The target is the dinitrogenase iron-molybdenum cofactor biosynthesis protein from Malaciobacter.

Target sequence: MKIVFTAINKSEDSLIDSRFGRASVLVVYDEDTKTKEFISNDESEGMSQGAGLQTAQKVLKINPDMIIIANAIGYKTLDVIKQTDIKVYIGAIDMTIDEAYKAFKNNKLKLQN

Starting nanobody, numbered sequentially along the chain: QVQLVESVGGLVQPGDSLRLSCAASGPRVRFLVMAWFRQVPGKEREFVSHIDEDGNAKYADSVEGRFTISRDSAKRTVYLQMNTLAPEDTAAYYCAAALSDDDDQSEPQAYNSWGQGTLVTVSS

In silico complex, binder last:
Amino acid sequence: MKIVFTAINKSEDSLIDSRFGRASVLVVYDEDTKTKEFISNDESEGMSQGAGLQTAQKVLKINPDMIIIANAIGYKTLDVIKQTDIKVYIGAIDMTIDEAYKAFKNNKLKLQN
Amino acid sequence: QVQLVESVGGLVQPGDSLRLSCAASGPRVRFLVMAWFRQVPGKEREFVSHIDEDGNAKYADSVEGRFTISRDSAKRTVYLQMNTLAPEDTAAYYCAAALSDDDDQSEPQAYNSWGQGTLVTVSS
Repeated sequence: MKIVFTAINKSEDSLIDSRFGRASVLVVYDEDTKTKEFISNDESEGMSQGAGLQTAQKVLKINPDMIIIANAIGYKTLDVIKQTDIKVYIGAIDMTIDEAYKAFKNNKLKLQN
Repeated sequence: QVQLVESVGGLVQPGDSLRLSCAASGPRVRFLVMAWFRQVPGKEREFVSHIDEDGNAKYADSVEGRFTISRDSAKRTVYLQMNTLAPEDTAAYYCAAALSDDDDQSEPQAYNSWGQGTLVTVSS
């Protein structure tokens, strides 16, 4: 399974970023290989508007099975993701990437879509 | 569920100042944006101001320079300082809070939680 997280930096112990569109880093985790790729999101982070849609387009290109984040995605941005099979799990507030993954496995997160 | 509760508004004279507050109660949820809207009876709800977690504020043209929005994340509270009030500022003022900053935050649809509203009357 391929999972995208939002993170505040590129460290393995980063916290989940509370923002989706303006998240500092996108983390792509491959569950089969157990490898993480850290992708800078600086371009979207600095936008005055449209950050949600631009980050959503990056996520669509990655084509993960799911996104795990802290806060909800905005309604216009969510409409784009709804056109796919990508699941959005929310509630990873004040968690590291590993804690958010464990919270998902323990059914502690909520599906937005 | 999270509830937003506005302070009591008031009846004031033109040129007066008034400060509104709005506090969140209930489950601990992180709001990325807090905002004020207002509504005159018979009209659509109008954007007044919003503020993000970093203190970046935006204002409707009609209030810029007279109103100041601020927030205290520790108290889960947003404030609206209203200076140089005029009769056209008479409205019900609504506090709003959003879980996301992805969308246009001047639109009511961007907000997940709403207060009941508080009446501000500026005498003519």

Every structure and binding verdict here comes from computation, and none from experiment.

## Step 1: CDR1

What do R28N and V29Y do to the starting nanobody?

Prediction: The effect is positive. Neither position holds a steady contact with the target before or after, so the contacts do not explain the gain. This design becomes the template, the best so far, on which the next swaps are made.

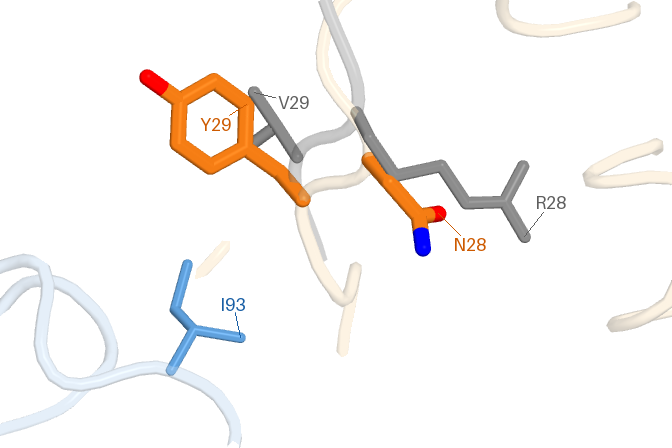
R28N and V29Y near the target's Ile93, with old side chains gray, new ones orange and target residues blue. Here and below, any dashes link polar atoms that lie close in one sampled model; a bond that most other predictions lack is treated as absent in the text.

## Step 2: CDR1 and CDR3

How does the template respond to R30K and S100D?

Prediction: The variant ranks far lower, with no reliable binding geometry. In the template, Arg30 hydrogen-bonds to the target's Ser18 and Ser100 to its Gly74 backbone. Lysine keeps the charge but lacks arginine's broad hydrogen-bonding head, and aspartate may be repelled by neighboring CDR3 acids. Both swaps are dropped.

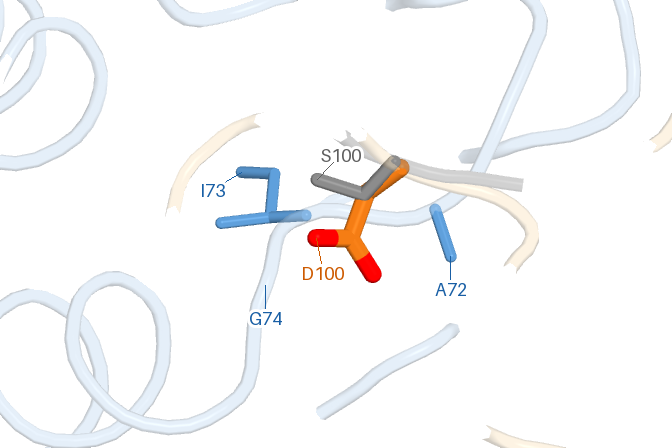
S100D beside the target's Ala72, Ile73 and Gly74.

## Step 3: Positions 32 and 100

What about L32Y with S100G?

Prediction: The effect is strongly negative, and the binder's placement becomes uncertain. Leu32 rests against the target's Ser18 and Arg19, where tyrosine may fit poorly, while glycine removes the hydroxyl that reaches its Gly74. The template stands.

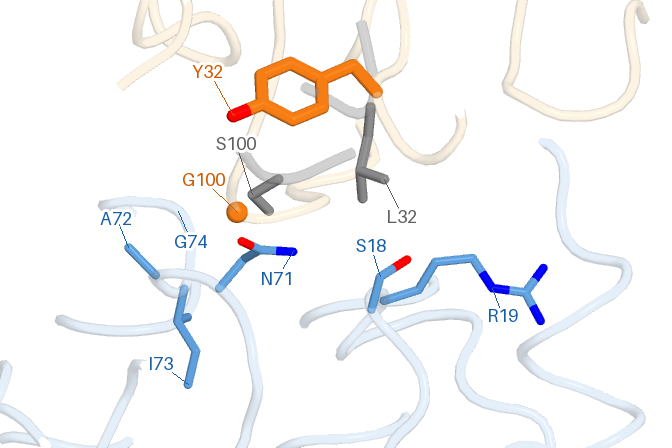
L32Y and S100G with the target's Ser18, Arg19 and Asn71 to Gly74.

## Step 4: Positions 32 and 99

Where do L32F and L99I leave the design?

Prediction: It is superior by the score and becomes the template. Phe32 keeps leucine's contacts and also reaches the target's Asn71. Ile99 adds a backbone-to-backbone hydrogen bond with the target's Ala72, perhaps because its branched side chain favors an extended chain.

Elsewhere, Tyr29 settles against the target's Asn71 and Gly91, while Ser100 and Asp102 lose hydrogen bonds. Neither swap can be credited alone.

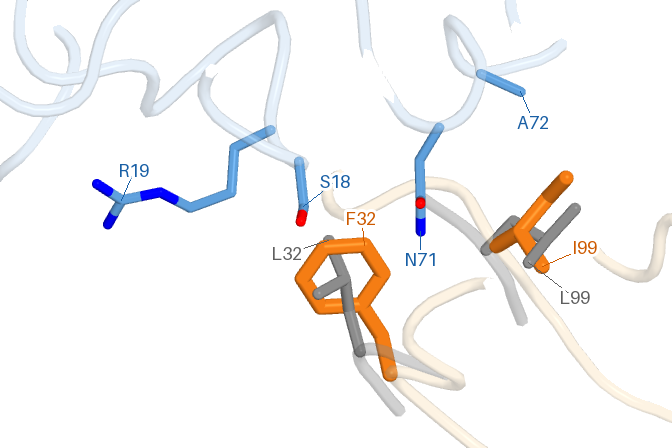
L32F and L99I with the target's Ser18, Arg19, Asn71 and Ala72.

## Step 5: CDR3 side chains

What follows from I99K and D103E?

Prediction: The pair sharply diminishes binding, and no dependable complex emerges. Lysine puts a charge where Ile99 touches the target's small, nonpolar Ala72. Glutamate may overshoot the hydrogen bond that Asp103 makes to the target's Tyr75 backbone. Neither is kept.

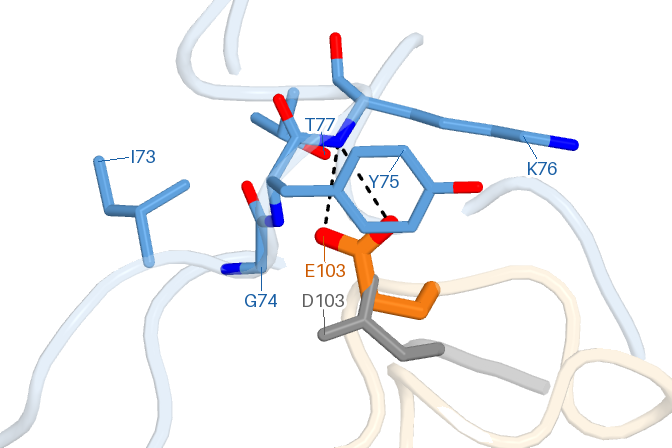
D103E beside the target's Ile73 to Thr77.

## Step 6: Positions 30 and 100

How do R30Q and S100V fare?

Prediction: They are far inferior by the score, with the docking unresolved. Arg30 now lies near the target's like-charged Arg19, so glutamine could ease repulsion, but it may fit less well against Ser18. Ser100 only grazes the target, so valine might matter through loop shape. The template is unchanged.

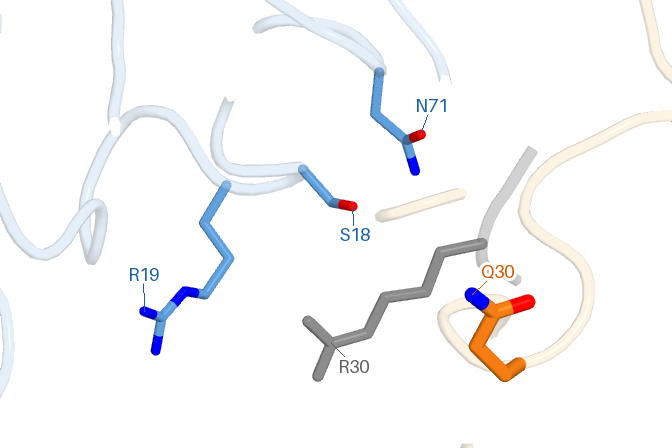
R30Q, overlaid on the earlier design's pose, with the target's Ser18, Arg19 and Asn71.

## Step 7: Positions 29 and 102

What happens with Y29T and D102L?

Prediction: The design ranks much lower and cannot be placed with confidence. Tyr29 spans the target's Asn71, Gly91 and Ile93, probably too wide a patch for threonine. Asp102 sits against the target's Gly52, where leucine could offer the backbone no side-chain hydrogen bond. Both are discarded.

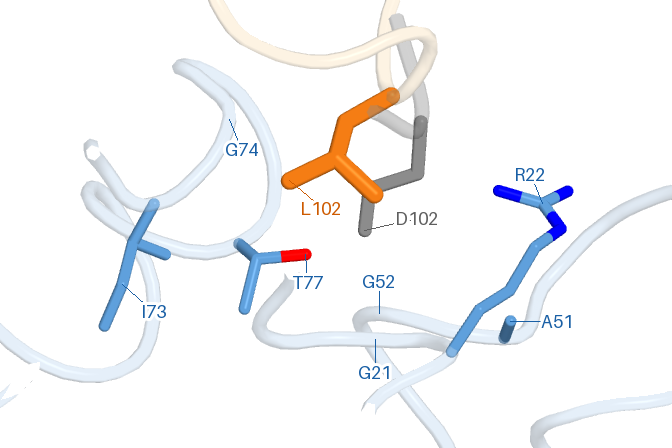
D102L, overlaid on the earlier pose, near the target's Arg22, Ala51 and Gly52.

## Step 8: The same two sites

And if the swaps are Y29E and D102G?

Prediction: The effect is heavily negative, with no trustworthy pose. Glutamate brings charge to a largely nonpolar target patch, and glycine leaves no side chain to meet the target's Gly52. Losing either the ring or the acid could account for this step and the previous one. The template stays.

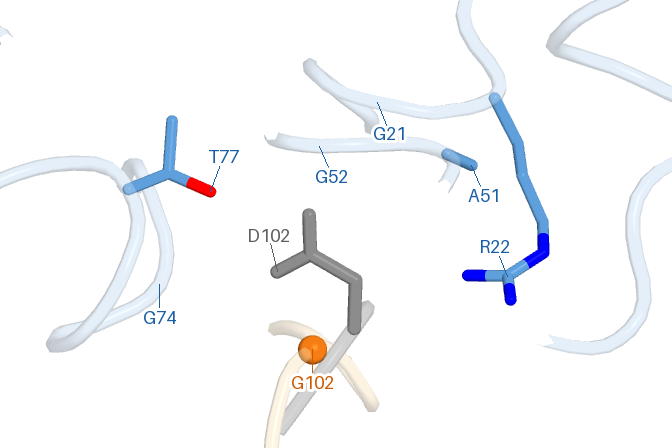
D102G, overlaid on the earlier pose, near the target's Arg22, Ala51 and Gly52.

## Step 9: Positions 32 and 101

What is the effect of F32P with D101L?

Prediction: Binding is greatly diminished, and the model finds no convincing arrangement. Asp101 forms a salt bridge with the target's Arg22 and hydrogen-bonds to its backbone, roles that leucine's side chain cannot fill. Proline removes Phe32's ring and may distort CDR1. Neither carries forward.

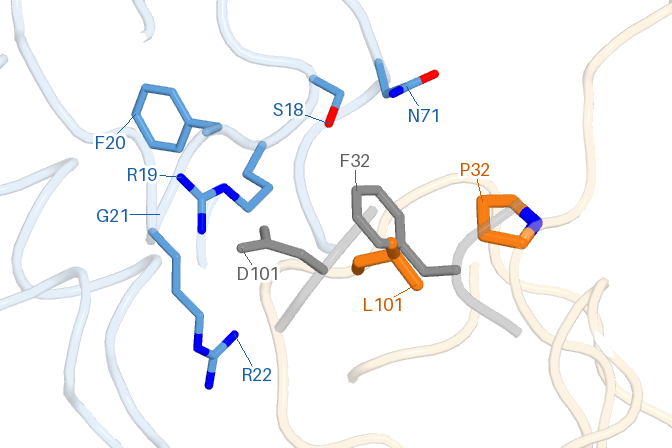
F32P and D101L with the target's Ser18 to Arg22 and Asn71.

## Step 10: Positions 30 and 99

How do the conservative swaps R30K and I99V compare with the template?

Prediction: They rank far lower, leaving the binding mode uncertain. Valine offers less surface to the target's Ala72, and lysine may not reproduce Arg30's fit against its Ser18. R30K also appears in step 2, which casts suspicion on it without isolating it. The template holds.

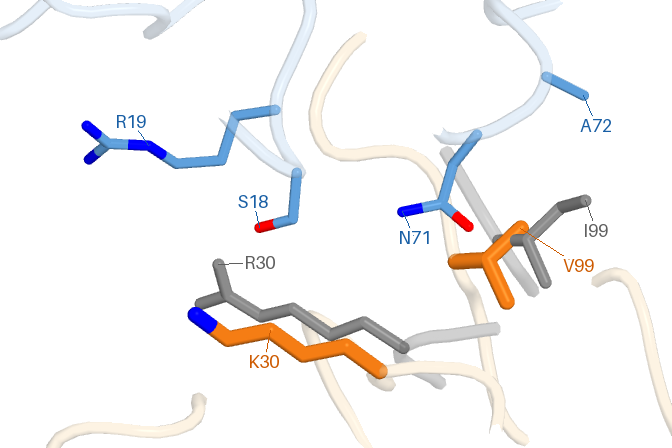
R30K and I99V with the target's Ser18, Arg19, Asn71 and Ala72.

## Step 11: Positions 28 and 30

What do N28Y and R30Q bring?

Prediction: The result is much inferior by the score, with no well-defined complex. Asn28 only brushes the target's Ile93 and Asp94, so it has little contact to lose, though tyrosine could crowd the site. The loss of Arg30, shared with steps 2, 6 and 10, is the likelier cause. Both swaps are set aside.

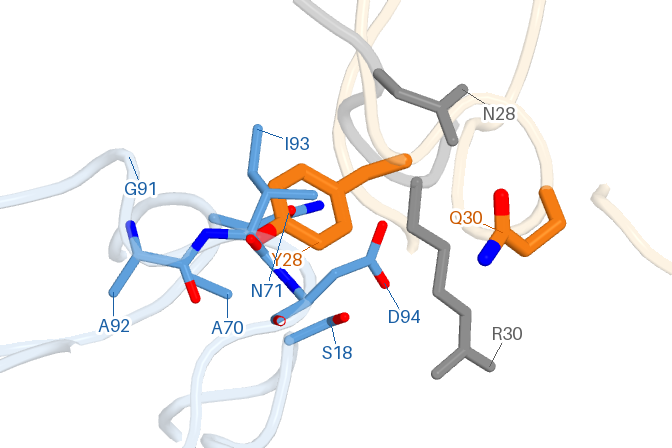
N28Y and R30Q, overlaid on the earlier pose, near the target's Ser18, Asn71, Ile93 and Asp94.

## Step 12: Positions 100 and 102

How does CDR3 respond to S100G and D102T?

Prediction: The effect is strongly negative, and the binder has no assured position. Glycine may loosen the loop, while threonine removes a negative charge beside the target's Gly52. The template is retained.

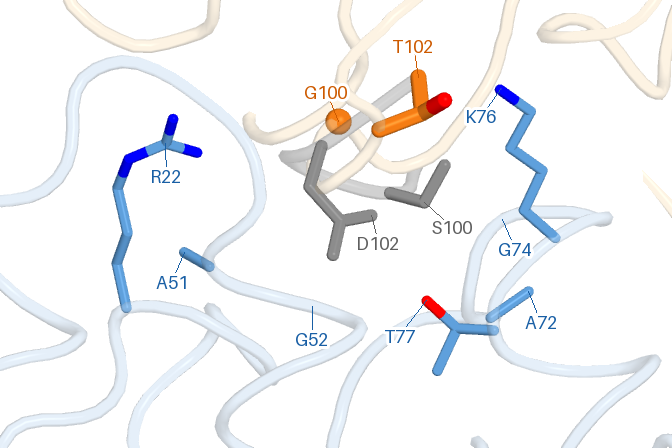
S100G and D102T near the target's Arg22, Ala51, Gly52, Ala72 and Gly74.

## Step 13: Positions 31 and 105

What comes of F31L and Q105Y?

Prediction: Together they boost binding and give the new template. Neither position touches the target steadily, before or after. However, Asp101 gains hydrogen bonds to the backbone of the target's Phe20 and Gly21, and Asp102 comes against its Arg22. The swaps may act indirectly, by shaping the loops.

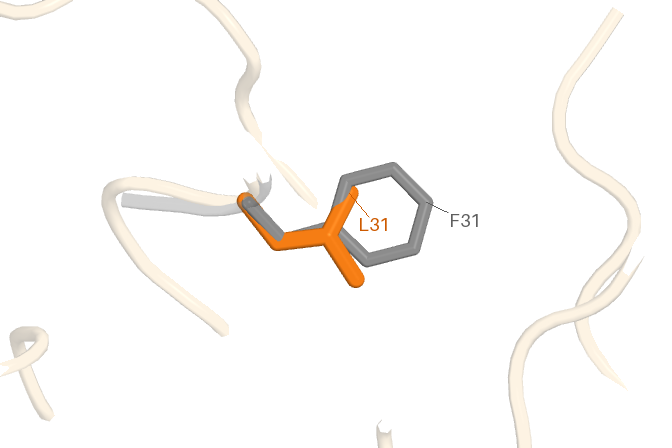
F31L, with no target residue close enough to be drawn.

## Step 14: Positions 99 and 102

Where do I99L and D102E rank?

Prediction: They rank far below the template and are dropped. Asp102 by now forms a salt bridge with the target's Arg22 and hydrogen-bonds to the backbone of Ala51 and Gly52. Glutamate gives these up and shifts to the target's Gly74 and Tyr75, suggesting that length matters as well as charge. Leu99 keeps the backbone bond to the target's Asn71 but loses the one to Ala72.

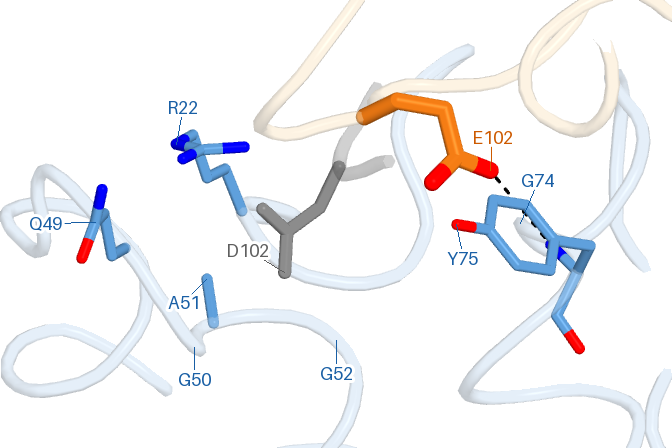
D102E with the target's Arg22, Gln49 to Gly52, Gly74 and Tyr75.

## Step 15: Positions 99 and 103

What changes with I99T and D103N?

Prediction: Binding is substantially diminished. Thr99 preserves both backbone hydrogen bonds but loses isoleucine's snug fit against the target's Asn71 and Ala72. Asn103 still bonds to the target's Tyr75 backbone but leaves Gly74, and Asp101 and Asp102 also shed contacts. Similar shapes seem insufficient here, and the template remains.

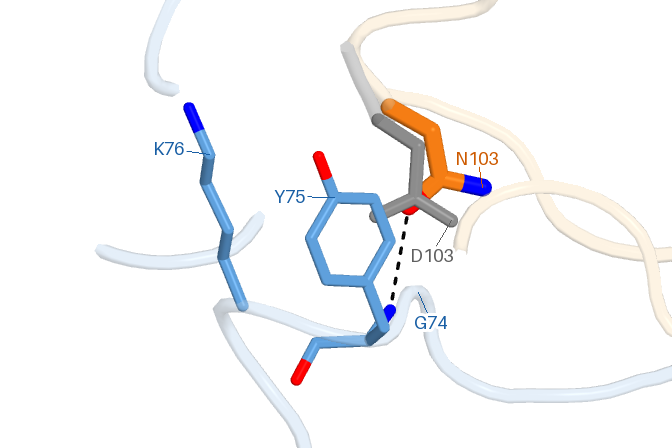
D103N beside the target's Gly74, Tyr75 and Lys76.

## Step 16: The Asn71 neighborhood

How does I99T fare alongside F32E?

Prediction: The pair is far inferior by the score and is not kept. Glutamate might be expected to pair with the target's Arg19, yet it only skims the surface that Phe32 covers. Thr99 loses its hold on the target's Ala72, and Asp101 its bond to Phe20. Nonpolar coverage appears to count for more here than an opposite charge.

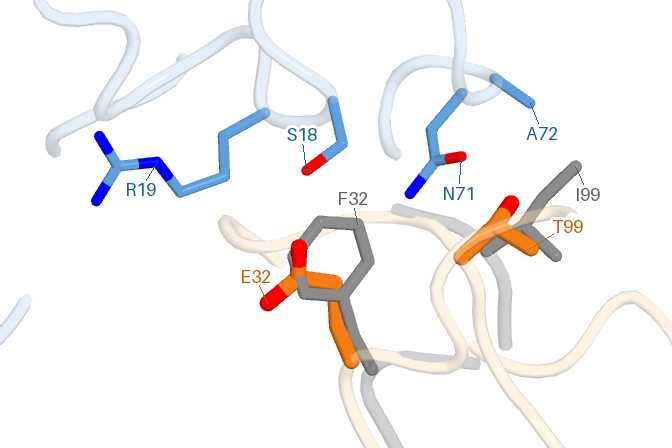
F32E and I99T with the target's Ser18, Arg19, Asn71 and Ala72.

## The final design

The overall best comes from step 13 and carries R28N, V29Y, F31L, L32F, L99I and Q105Y. It ranks far higher than the start, with a confidently predicted interface.

Final sequence: QVQLVESVGGLVQPGDSLRLSCAASGPNYRLFVMAWFRQVPGKEREFVSHIDEDGNAKYADSVEGRFTISRDSAKRTVYLQMNTLAPEDTAAYYCAAAISDDDDYSEPQAYNSWGQGTLVTVSS

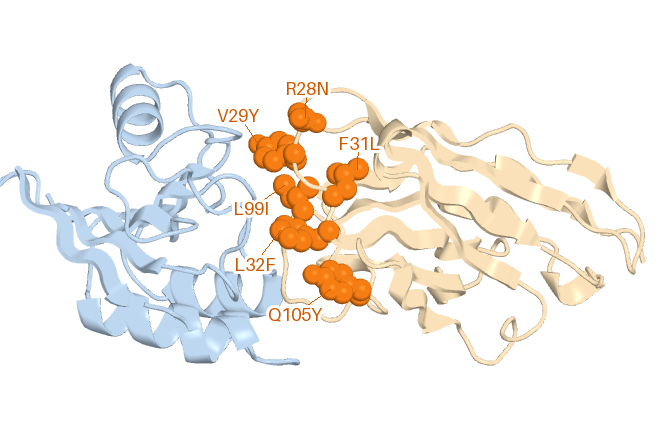
The final complex, with the target pale blue, the binder pale orange and the changed side chains as orange spheres.

## What the target wants

Because every step pairs two swaps, preferences at single positions are inferences. In CDR3, the predictions favor three short acids. Asp101 and Asp102 both pair with the target's Arg22 and hydrogen-bond to nearby backbone, while Asp103 bonds to the backbone of its Tyr75, a residue that the binder's Gln109 and Ala110 also touch. Ile99 supplies a branched, nonpolar side chain and backbone bonds to the target's Asn71 and Ala72.

In CDR1, they favor rings at 29 and 32, covering the target's Asn71, Gly91 and Ile93 on one side and Ser18 and Arg19 on the other. They also favor Arg30 against Ser18, despite the like charge nearby.

The predictions argue against lengthening or neutralizing the aspartates, putting charge at 29, 32 or 99, and replacing Arg30 or Ser100, even with similar residues.